# A nanobody against a bacterial nuclear transport factor 2 family protein

The starting design is a nanobody whose three binding loops (CDRs) rest on a largely hydrophobic, helical patch of a bacterial nuclear transport factor 2 family protein.

Target: MTEPREIATQFFEAFARRDAETMGSLYRDDATFSDPAFPDLDAQGVRDMWSMLLSRSKDLAITFEVLGENGAVVQTRWVARYTFSGTGRKVENIVTSSQTIVGGKIQKQVDAFDFWRWSGQALGLSGKLLGWSGFLRKKVQGVAAKGLATFREKRRQTS

Starting nanobody: EVQLVESGGGTVQPGGSLRLSCEVSGTSITILAMGWDRQAPGKQRELVATIAYSGRTAYADSVKGRFAISRDKDKNTVYLEMNNLKPEDTAVYYCDVLFIDYEEALIAESWGQGTQVTVSS

Structure prediction before any mutation:
Amino acid sequence: MTEPREIATQFFEAFARRDAETMGSLYRDDATFSDPAFPDLDAQGVRDMWSMLLSRSKDLAITFEVLGENGAVVQTRWVARYTFSGTGRKVENIVTSSQTIVGGKIQKQVDAFDFWRWSGQALGLSGKLLGWSGFLRKKVQGVAAKGLATFREKRRQTS
Amino acid sequence: EVQLVESGGGTVQPGGSLRLSCEVSGTSITILAMGWDRQAPGKQRELVATIAYSGRTAYADSVKGRFAISRDKDKNTVYLEMNNLKPEDTAVYYCDVLFIDYEEALIAESWGQGTQVTVSS
């Protein structure tokens, strides 16, 4: 039986080497995913989301530390460093992932980060003025969802 | 894509006033915030003032109490009222905009070409 933290470690090691295929293979087909930008993804949605993220960011680099496990749930702290493409601003985003491991694969993942801190980094002082409200979060979610839908459509056309 | 048209720069005496304006236009965009940066000779570009869609404003410490940012909500136009101008305010002033580009599905930032403000006796 593969221990939950070994699955989490494989996921984040794949992430660090930019291996979206391995990351996607570690999700169950019934998996769910949530973070502040993508509040409700199914298994294929999250596989496509990681593929999209890695395909669009040339300089994304991550480091991570598995913090521990409680039953089937593993918590990992990871840091993403990248350039936000729309503004050219540098981001250092600190994320906590909670991954629920069932049958040796990820059934649920919830990623959390300080959205206000992120918006100030990615969007500048205007982002700090906006980031305290739900308005900016909803706009980011809408833009993210449209970007993912476009990415998924292109993948279907190149089957 | 977005177009920014700046105007209102010029030369004034110390203690004088100027009003900068910038009209922002584009297709399939939503403006989230507008503002002004400046770049003095030999210095890095710095934020001067910004106004979010909500009307909330922020200013650089060096201009607080002297500059006022405002917007015309019927137009996508931002203004900078600059009062009690000092020689150290001499710079190229750039309009900036933070916006959603629905065609590209991204949040982006753009700047204008800049307008010169010179404060000299």
């Amino acid at each position: 039986m593969t221990e939950p933290r070994e699955i989490a470690t494989q996921f984040f090691e794949a992430f660090a080497r930019r291996d979206a295929e391995t990351m996607g293979s570690l999700y169950r087909d019934d998996a769910t995913f949530s973070d502040p930008a993508f509040p409700d993804l199914d298994a294929q949605g999250v596989r496509d989301m990681w593929s999209m993220l890695l395909s669009r960011s040339k300089d994304l680099a991550i480091t991570f530390e598995v913090l521990g496990e409680n039953g089937a749930v593993v918590q990992t702290r990871w840091v993403a460093r990248y350039t936000f493409s729309g503004t050219g601003r540098k981001v250092e985003n600190i994320v906590t992932s909670s991954q629920t491991i069932v049958g040796g694969k990820i059934q649920k993942q919830v990623d959390a980060f300080d959205f206000w801190r992120w918006s100030g980094q990615a969007l500048g002082l205007s982002g700090k003025l906006l980031g305290w409200s739900g308005f900016l979060r909803k706009k980011v979610q809408g833009v993210a969802a449209k970007g993912l839908a476009t990415f998924r459509e292109k993948r279907r056309q190149t089957s | 894509e977005v177009q920014l048209v700046e105007s209102g720069g010029g030369t004034v005496q110390p203690g004088g006033s100027l009003r900068l304006s910038c009209e922002v236009s584009g297709t399939s965009i939503t403006i989230l915030a507008m503002g002004w940066d400046r770049q003095a000779p030999g210095k890095q570009r710095e934020l001067v003032a910004t106004i979010a869609y909500s009307g909330r404003t922020a200013y650089a410490d060096s201009v607080k109490g002297r500059f006022a940012i405002s917007r015309d909500k019927d137009k996508n136009t931002v203004y900078l009222e600059m009062n009690n101008l000092k020689p150290e305010d001499t710079a190229v002033y750039y309009c900036d905009v933070l916006f959603i580009d629905y065609e590209e599905a991204l949040i982006a930032e753009s700047w204008g070409q800049g307008t010169q403000v010179t404060v000299s006796s």

Numbering runs sequentially along each chain, without an antibody scheme. CDR1, CDR2 and framework residue Leu47 cover the target from Leu125 to Phe135. CDR3 reaches the target's Leu123, its helix from Lys139 to Lys146, and its loop at Gly86.

Every structure here is computed, and every effect rests on a model's rating of the predicted interface, with nothing measured. Each mutant is built on and compared with the reference, the best design so far. Mutated residues are always the nanobody's, and the residues they touch are the target's.

## CDR3 at Leu123 and CDR2 at Phe135

What does L98P + I107V do, given that Leu98 and Ile107 both pack against Leu123? The mutant is far less likely to bind, by the model, which cannot place it reliably. Proline may distort the base of CDR3, and valine offers less hydrophobic surface.

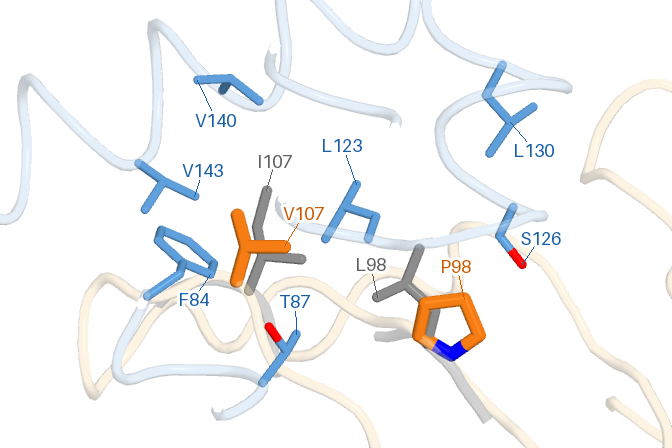
L98P + I107V near Phe84, Leu123 and Val143, with old side chains gray, new ones orange and target residues blue. Each close-up shows one of several predicted models, with close polar atoms joined by dashes; a bond that most other predictions lack is treated as absent in the text.

How does Y53I + Y102E fare, when Tyr53 rests on Phe135 and the backbone of Tyr102 hydrogen-bonds to Lys146? Predicted binding improves, and this becomes the reference. Both contacts persist, and the nanobody's Ile107 gains Phe84. A compact side chain may suit Phe135, or glutamate the nearby lysines.

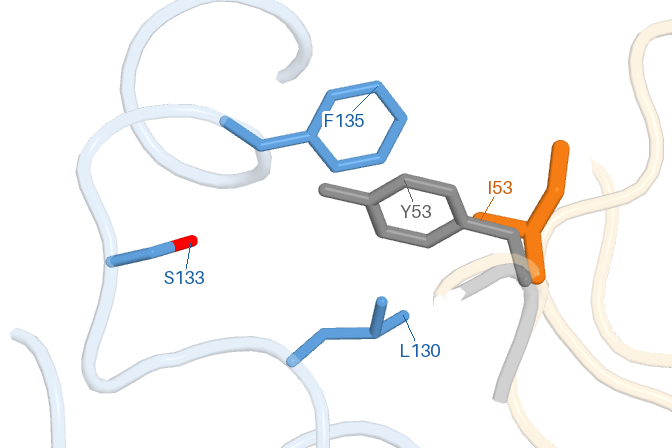
Y53I beside Leu130, Ser133 and Phe135.

What follows from I53Y + R56K, with Ile53 on Phe135 and Arg56 against Trp132? Predicted binding is reduced. Tyr53 touches Leu130 and Phe135, but Lys56 only grazes Leu129. The nanobody's Ala52 loses Leu130 and its Ile107 loses Leu123, so the bulkier ring may shift the fit.

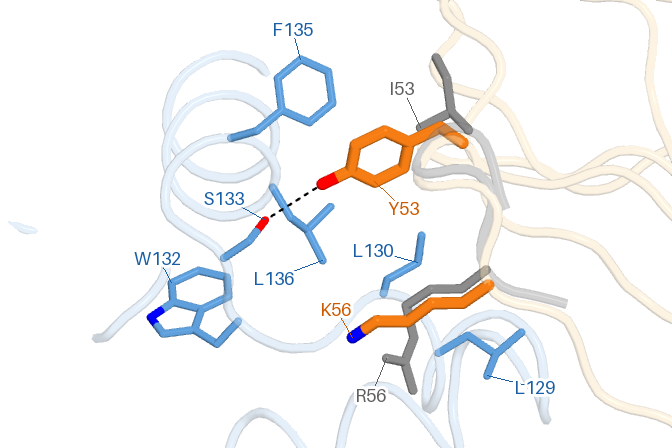
I53Y + R56K near Leu129, Trp132 and Phe135.

## The hydrophobic face of CDR3

Ile100 lies against Lys139 and Val143, and Ile107 against Phe84 and Leu123, so what comes of I100L + I107Y? Predicted binding drops sharply, and no dependable pose emerges. This surface may need the shape of isoleucine at one or both sites.

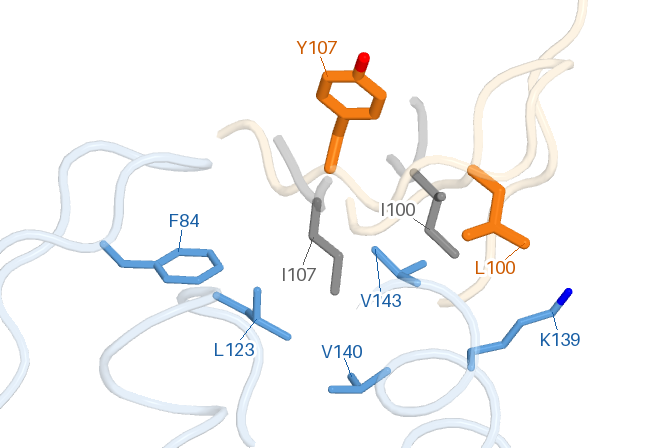
I100L + I107Y near Phe84, Leu123, Lys139 and Val143.

And L98Y + A108G, which replaces the side chains on Leu123 and Gly86? By the model, binding becomes much less likely, with the pose uncertain. Tyrosine could crowd Leu123, while glycine could loosen the loop.

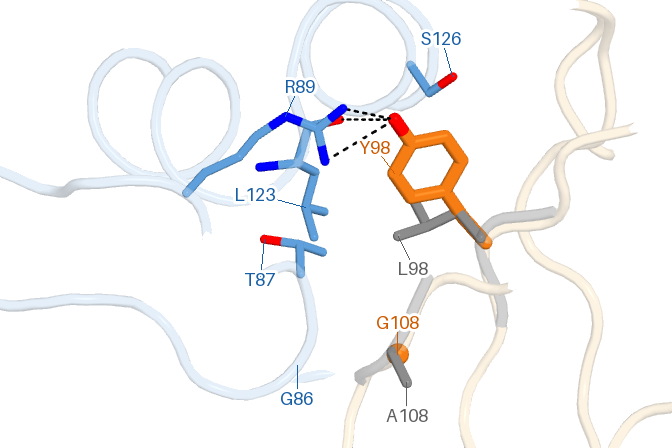
L98Y + A108G near Gly86, Thr87 and Leu123.

## CDR1 and CDR2 from Leu125 to Phe135

Leu32 packs on Phe135, while Thr50 touches Leu125 and hydrogen-bonds to Ser126; what happens with L32T + T50Q? Predicted binding is greatly reduced. Thr32 just brushes Trp132, Gln50 moves to Leu129, and the nanobody's Ile107 trades Phe84 for Val140. Losing the original packing and hydrogen bond is a plausible cause.

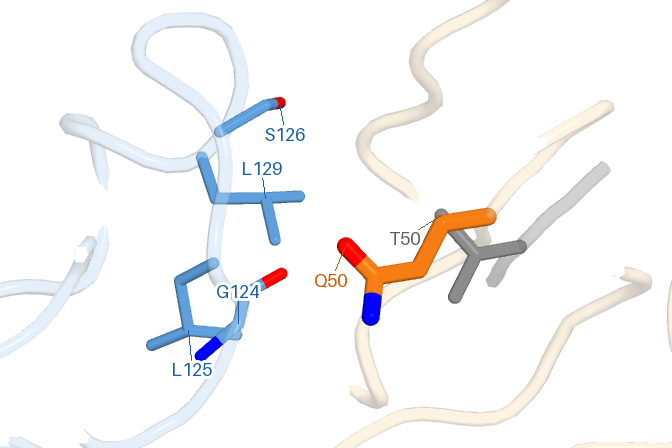
T50Q near Leu125, Ser126 and Leu129.

How does L32K + T50I compare, at those same contacts with Phe135, Leu125 and Ser126? This mutant is far less likely to bind, by the model, and has no trustworthy pose. Lysine brings charge to a hydrophobic site, and isoleucine lacks threonine's hydroxyl, so either could contribute.

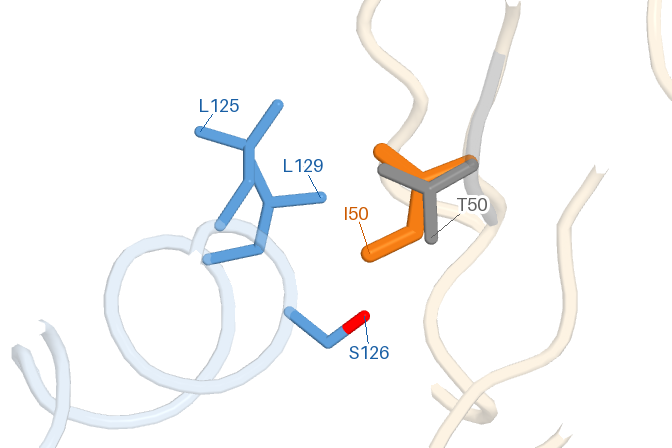
T50I, overlaid on the earlier design's pose, near Leu125, Ser126 and Leu129.

What about A52T + S54T, where Ala52 sits on Leu129 and Leu130 and Ser54 skims Leu130? The model finds binding more likely, and both mutations are carried forward. Thr52 keeps both leucines and Thr54 reaches Phe135. The slightly larger side chains probably fill this surface better.

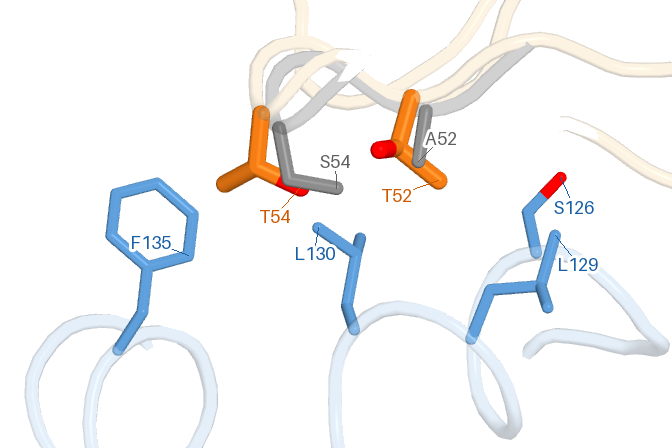
A52T + S54T near Leu129, Leu130 and Phe135.

## CDR3 alongside CDR1 and CDR2

What does swapping isomers in L32I + I107L do, with Leu32 on Phe135 and Ile107 now on Leu123 and Val143? Predicted binding falls steeply. Ile32 still meets Phe135, and Leu107 keeps Leu123 while exchanging Val143 for Phe84. Such modest contact changes do not explain the loss.

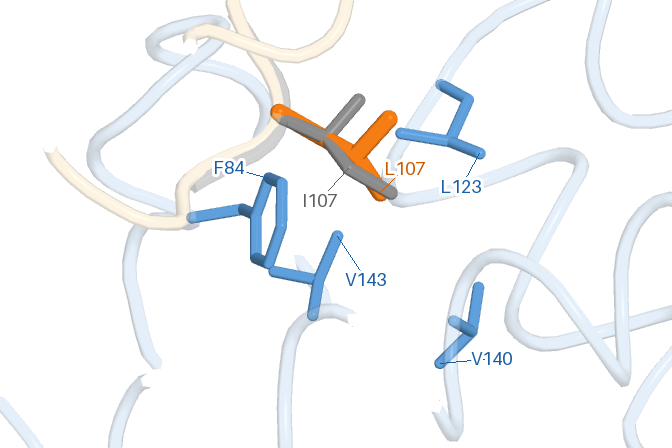
I107L among Phe84, Leu123, Val140 and Val143.

Thr52 covers Leu129 and Leu130, and Ala108 meets Gly86; where does T52A + A108P lead? To much lower predicted binding, with no reliable placement. Earlier references carried Ala52, so suspicion falls on proline constraining the CDR3 backbone.

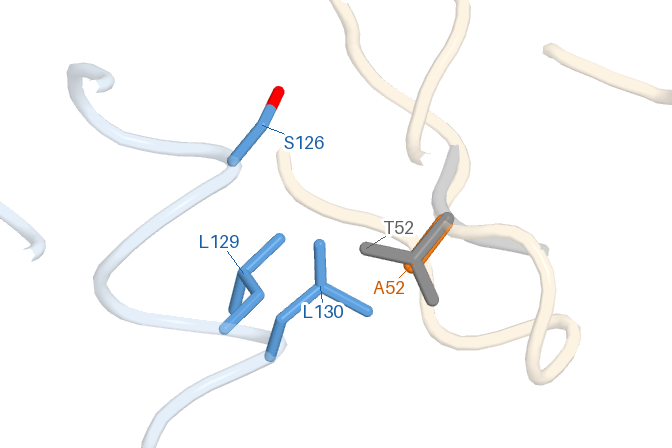
T52A, overlaid on the earlier design's pose, near Ser126, Leu129 and Leu130.

How does the model respond to A105I + A108Y, which enlarges the alanines on Lys146 and Gly86? It rates binding far less likely. Ile105 only grazes Val143, Gly147 and the target's own Arg56, while Tyr108 stays on Gly86. The nanobody's Leu106 gains Phe84, Ser85 and Gly86, but Glu102 loses its hydrogen bond to Lys146 and Ile107 loses Val143. The added bulk seems to displace CDR3.

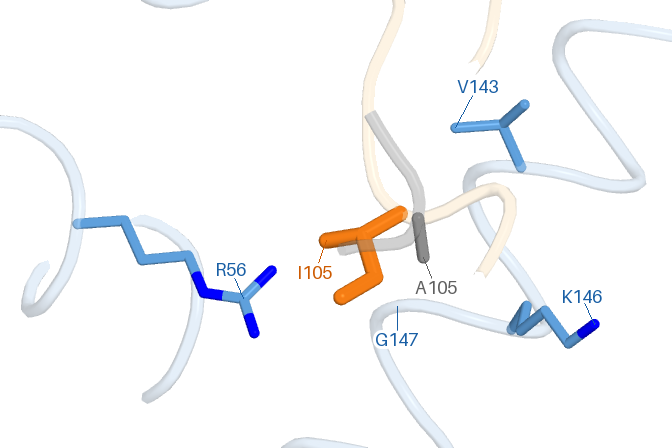
A105I near the target's Arg56, Val143, Lys146 and Gly147.

What is the effect of I53L + I107T, replacing one isoleucine on Phe135 and another on Leu123 and Val143? Predicted binding is heavily reduced, and the pose is unresolved. A shorter, polar side chain at 107 probably suits its hydrophobic neighbors poorly, though Leu53 may contribute.

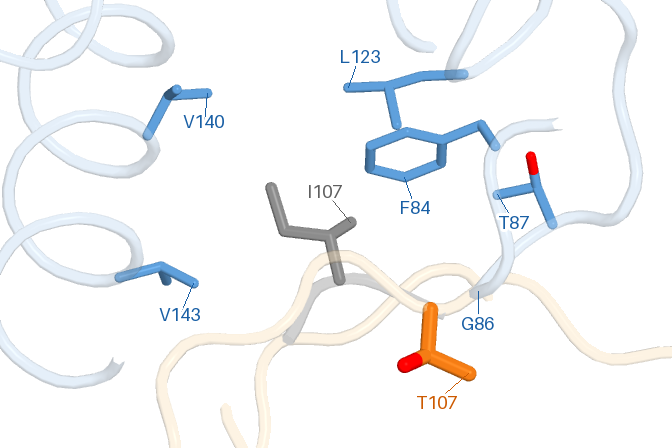
I107T, overlaid on the earlier design's pose, near Phe84, Leu123 and Val143.

Next, how does L32G + A108T affect the contacts on Phe135 and Gly86? Binding is much less likely, by the model. Gly32 leaves Phe135 and barely reaches Leu130, while Thr108 keeps Gly86. The nanobody's Glu102 swaps its hydrogen bond to Lys146 for a salt bridge with Lys139, and Ile100 loses Val143. The new charge pair apparently cannot offset the lost packing.

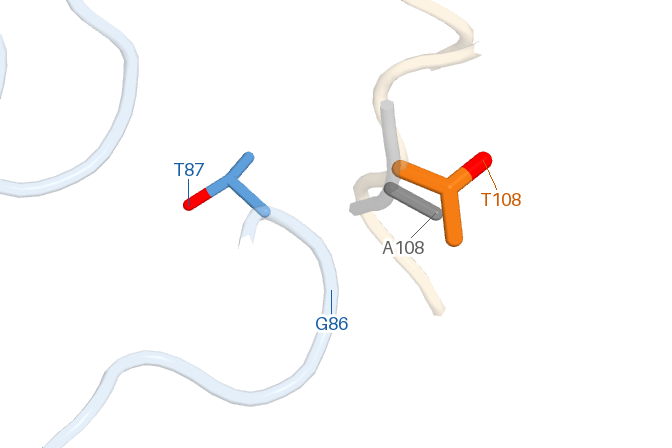
A108T beside Gly86 and Thr87.

Arg56 lies on Trp132 and hydrogen-bonds to the Leu129 backbone, and Ala105 touches Lys146; what does R56G + A105V bring? Predicted binding is essentially unchanged, so the reference stays. Gly56 hardly touches Leu129, while Val105 packs against Val143, Lys146 and Gly147. The nanobody's Glu102 replaces its backbone bond to Lys146 with a salt bridge, and Ile107 loses Val143. Gains may cancel losses, or Arg56 may matter little.

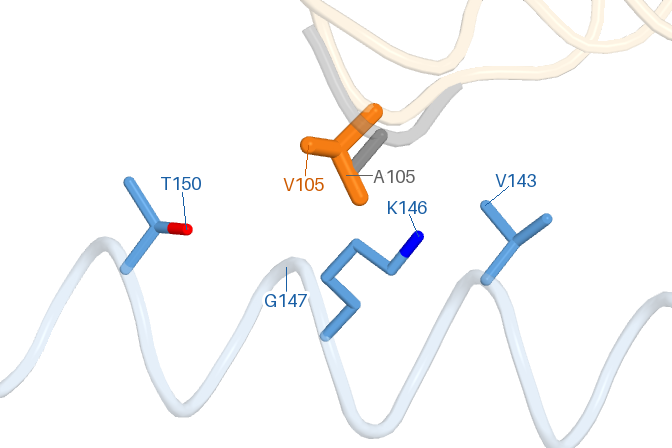
A105V near Val143, Lys146 and Gly147.

What of A33H + A108H, where Ala33 lightly touches Ser126 and Ala108 rests on Gly86? Predicted binding suffers a large drop, and the model settles on no convincing pose. One or both sites may lack room for a ring.

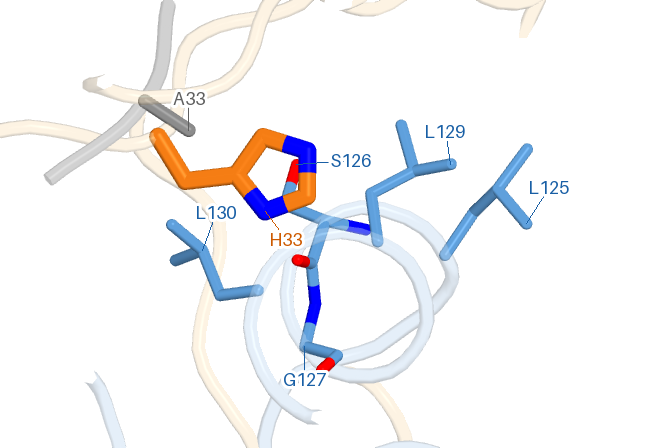
A33H, overlaid on the earlier design's pose, near Leu125, Ser126 and Leu130.

## The CDR2 tip and the CDR3 base

With Thr52 on Leu129 and Leu130 and Thr54 on Phe135, how does T52S + T54D perform? It is less likely to bind, by the model. Ser52 keeps only Leu130, and Asp54 leaves Phe135 to skim that same leucine. This fits the idea that the threonine methyl groups supply useful packing.

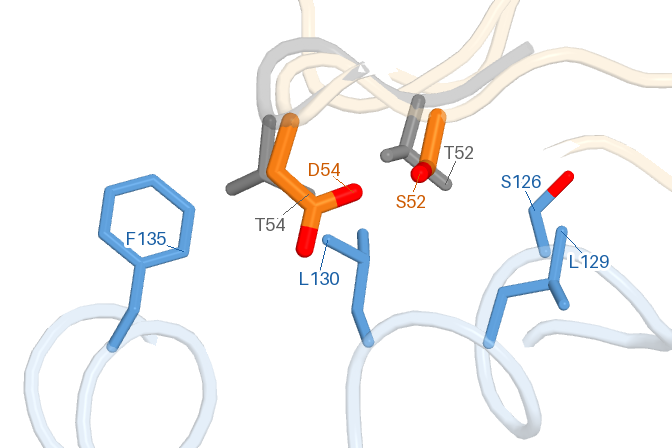
T52S + T54D near Leu129, Leu130 and Phe135.

Ile53 meets Phe135, while Glu109 touches Thr87, forms a salt bridge with Arg89 and shares a backbone hydrogen bond with Gly86; what results from I53V + E109R? Predicted binding is improved, and the mutant takes over as the reference. Val53 stays on Phe135. Arg109 gives up Thr87 and Arg89, keeps the Gly86 bond, and adds hydrogen bonds to Ser126 and the Leu123 backbone. The nanobody's Ala58 loses Leu129. The new bonds may outweigh these losses, though valine could share the credit.

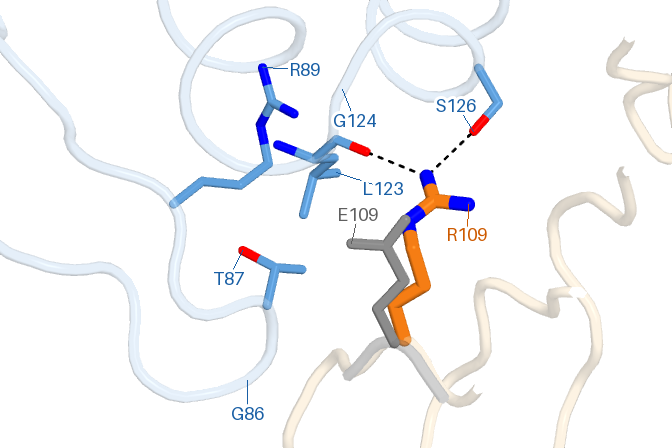
E109R near Gly86, Arg89, Leu123 and Ser126.

## The whole interface

The best design carries A52T + Y53V + S54T + Y102E + E109R. By the model, it is far more likely to bind than the start, and its interface is predicted with confidence.

Final nanobody: EVQLVESGGGTVQPGGSLRLSCEVSGTSITILAMGWDRQAPGKQRELVATITVTGRTAYADSVKGRFAISRDKDKNTVYLEMNNLKPEDTAVYYCDVLFIDEEEALIARSWGQGTQVTVSS

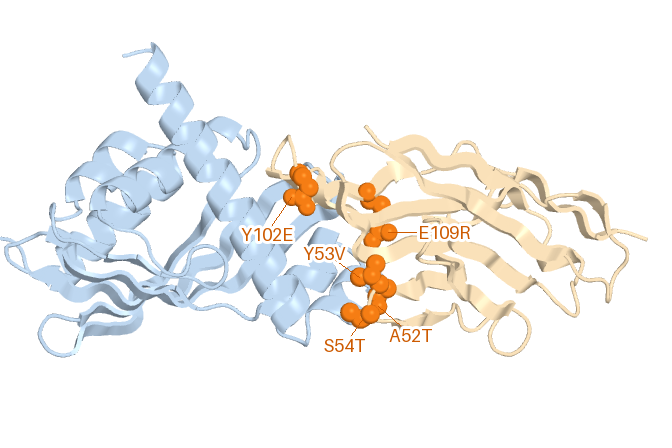
The final complex, with the target pale blue, the nanobody pale orange and side chains that differ from the start as orange spheres.

## What the predictions favor

Mutations came in pairs, so preferences at single positions are inferences. The predictions favor close-fitting aliphatic side chains on the target's hydrophobic patch: the nanobody's Leu32 on Phe135, Leu98 and Ile107 on Leu123, and Ile100 on Lys139 and Val143. Every mutant altering one of these has much lower predicted binding, even with an isomer.

In CDR2, they favor small, branched residues: Thr50 by the target's Ser126, Thr52 on Leu129 and Leu130, and Val53 and Thr54 on Phe135. In CDR3, they favor Glu102 near the target's Lys146, alanine at 108 against Gly86, and a long hydrogen-bond donor, arginine, at 109 to reach Ser126 and the Leu123 backbone. Positions 56 and 105 show some latitude, accepting glycine and valine together.

The model's results argue against proline at 98 or 108, rings at 33, 98, 107 or 108, and polar or charged replacements for the nanobody's hydrophobic contacts.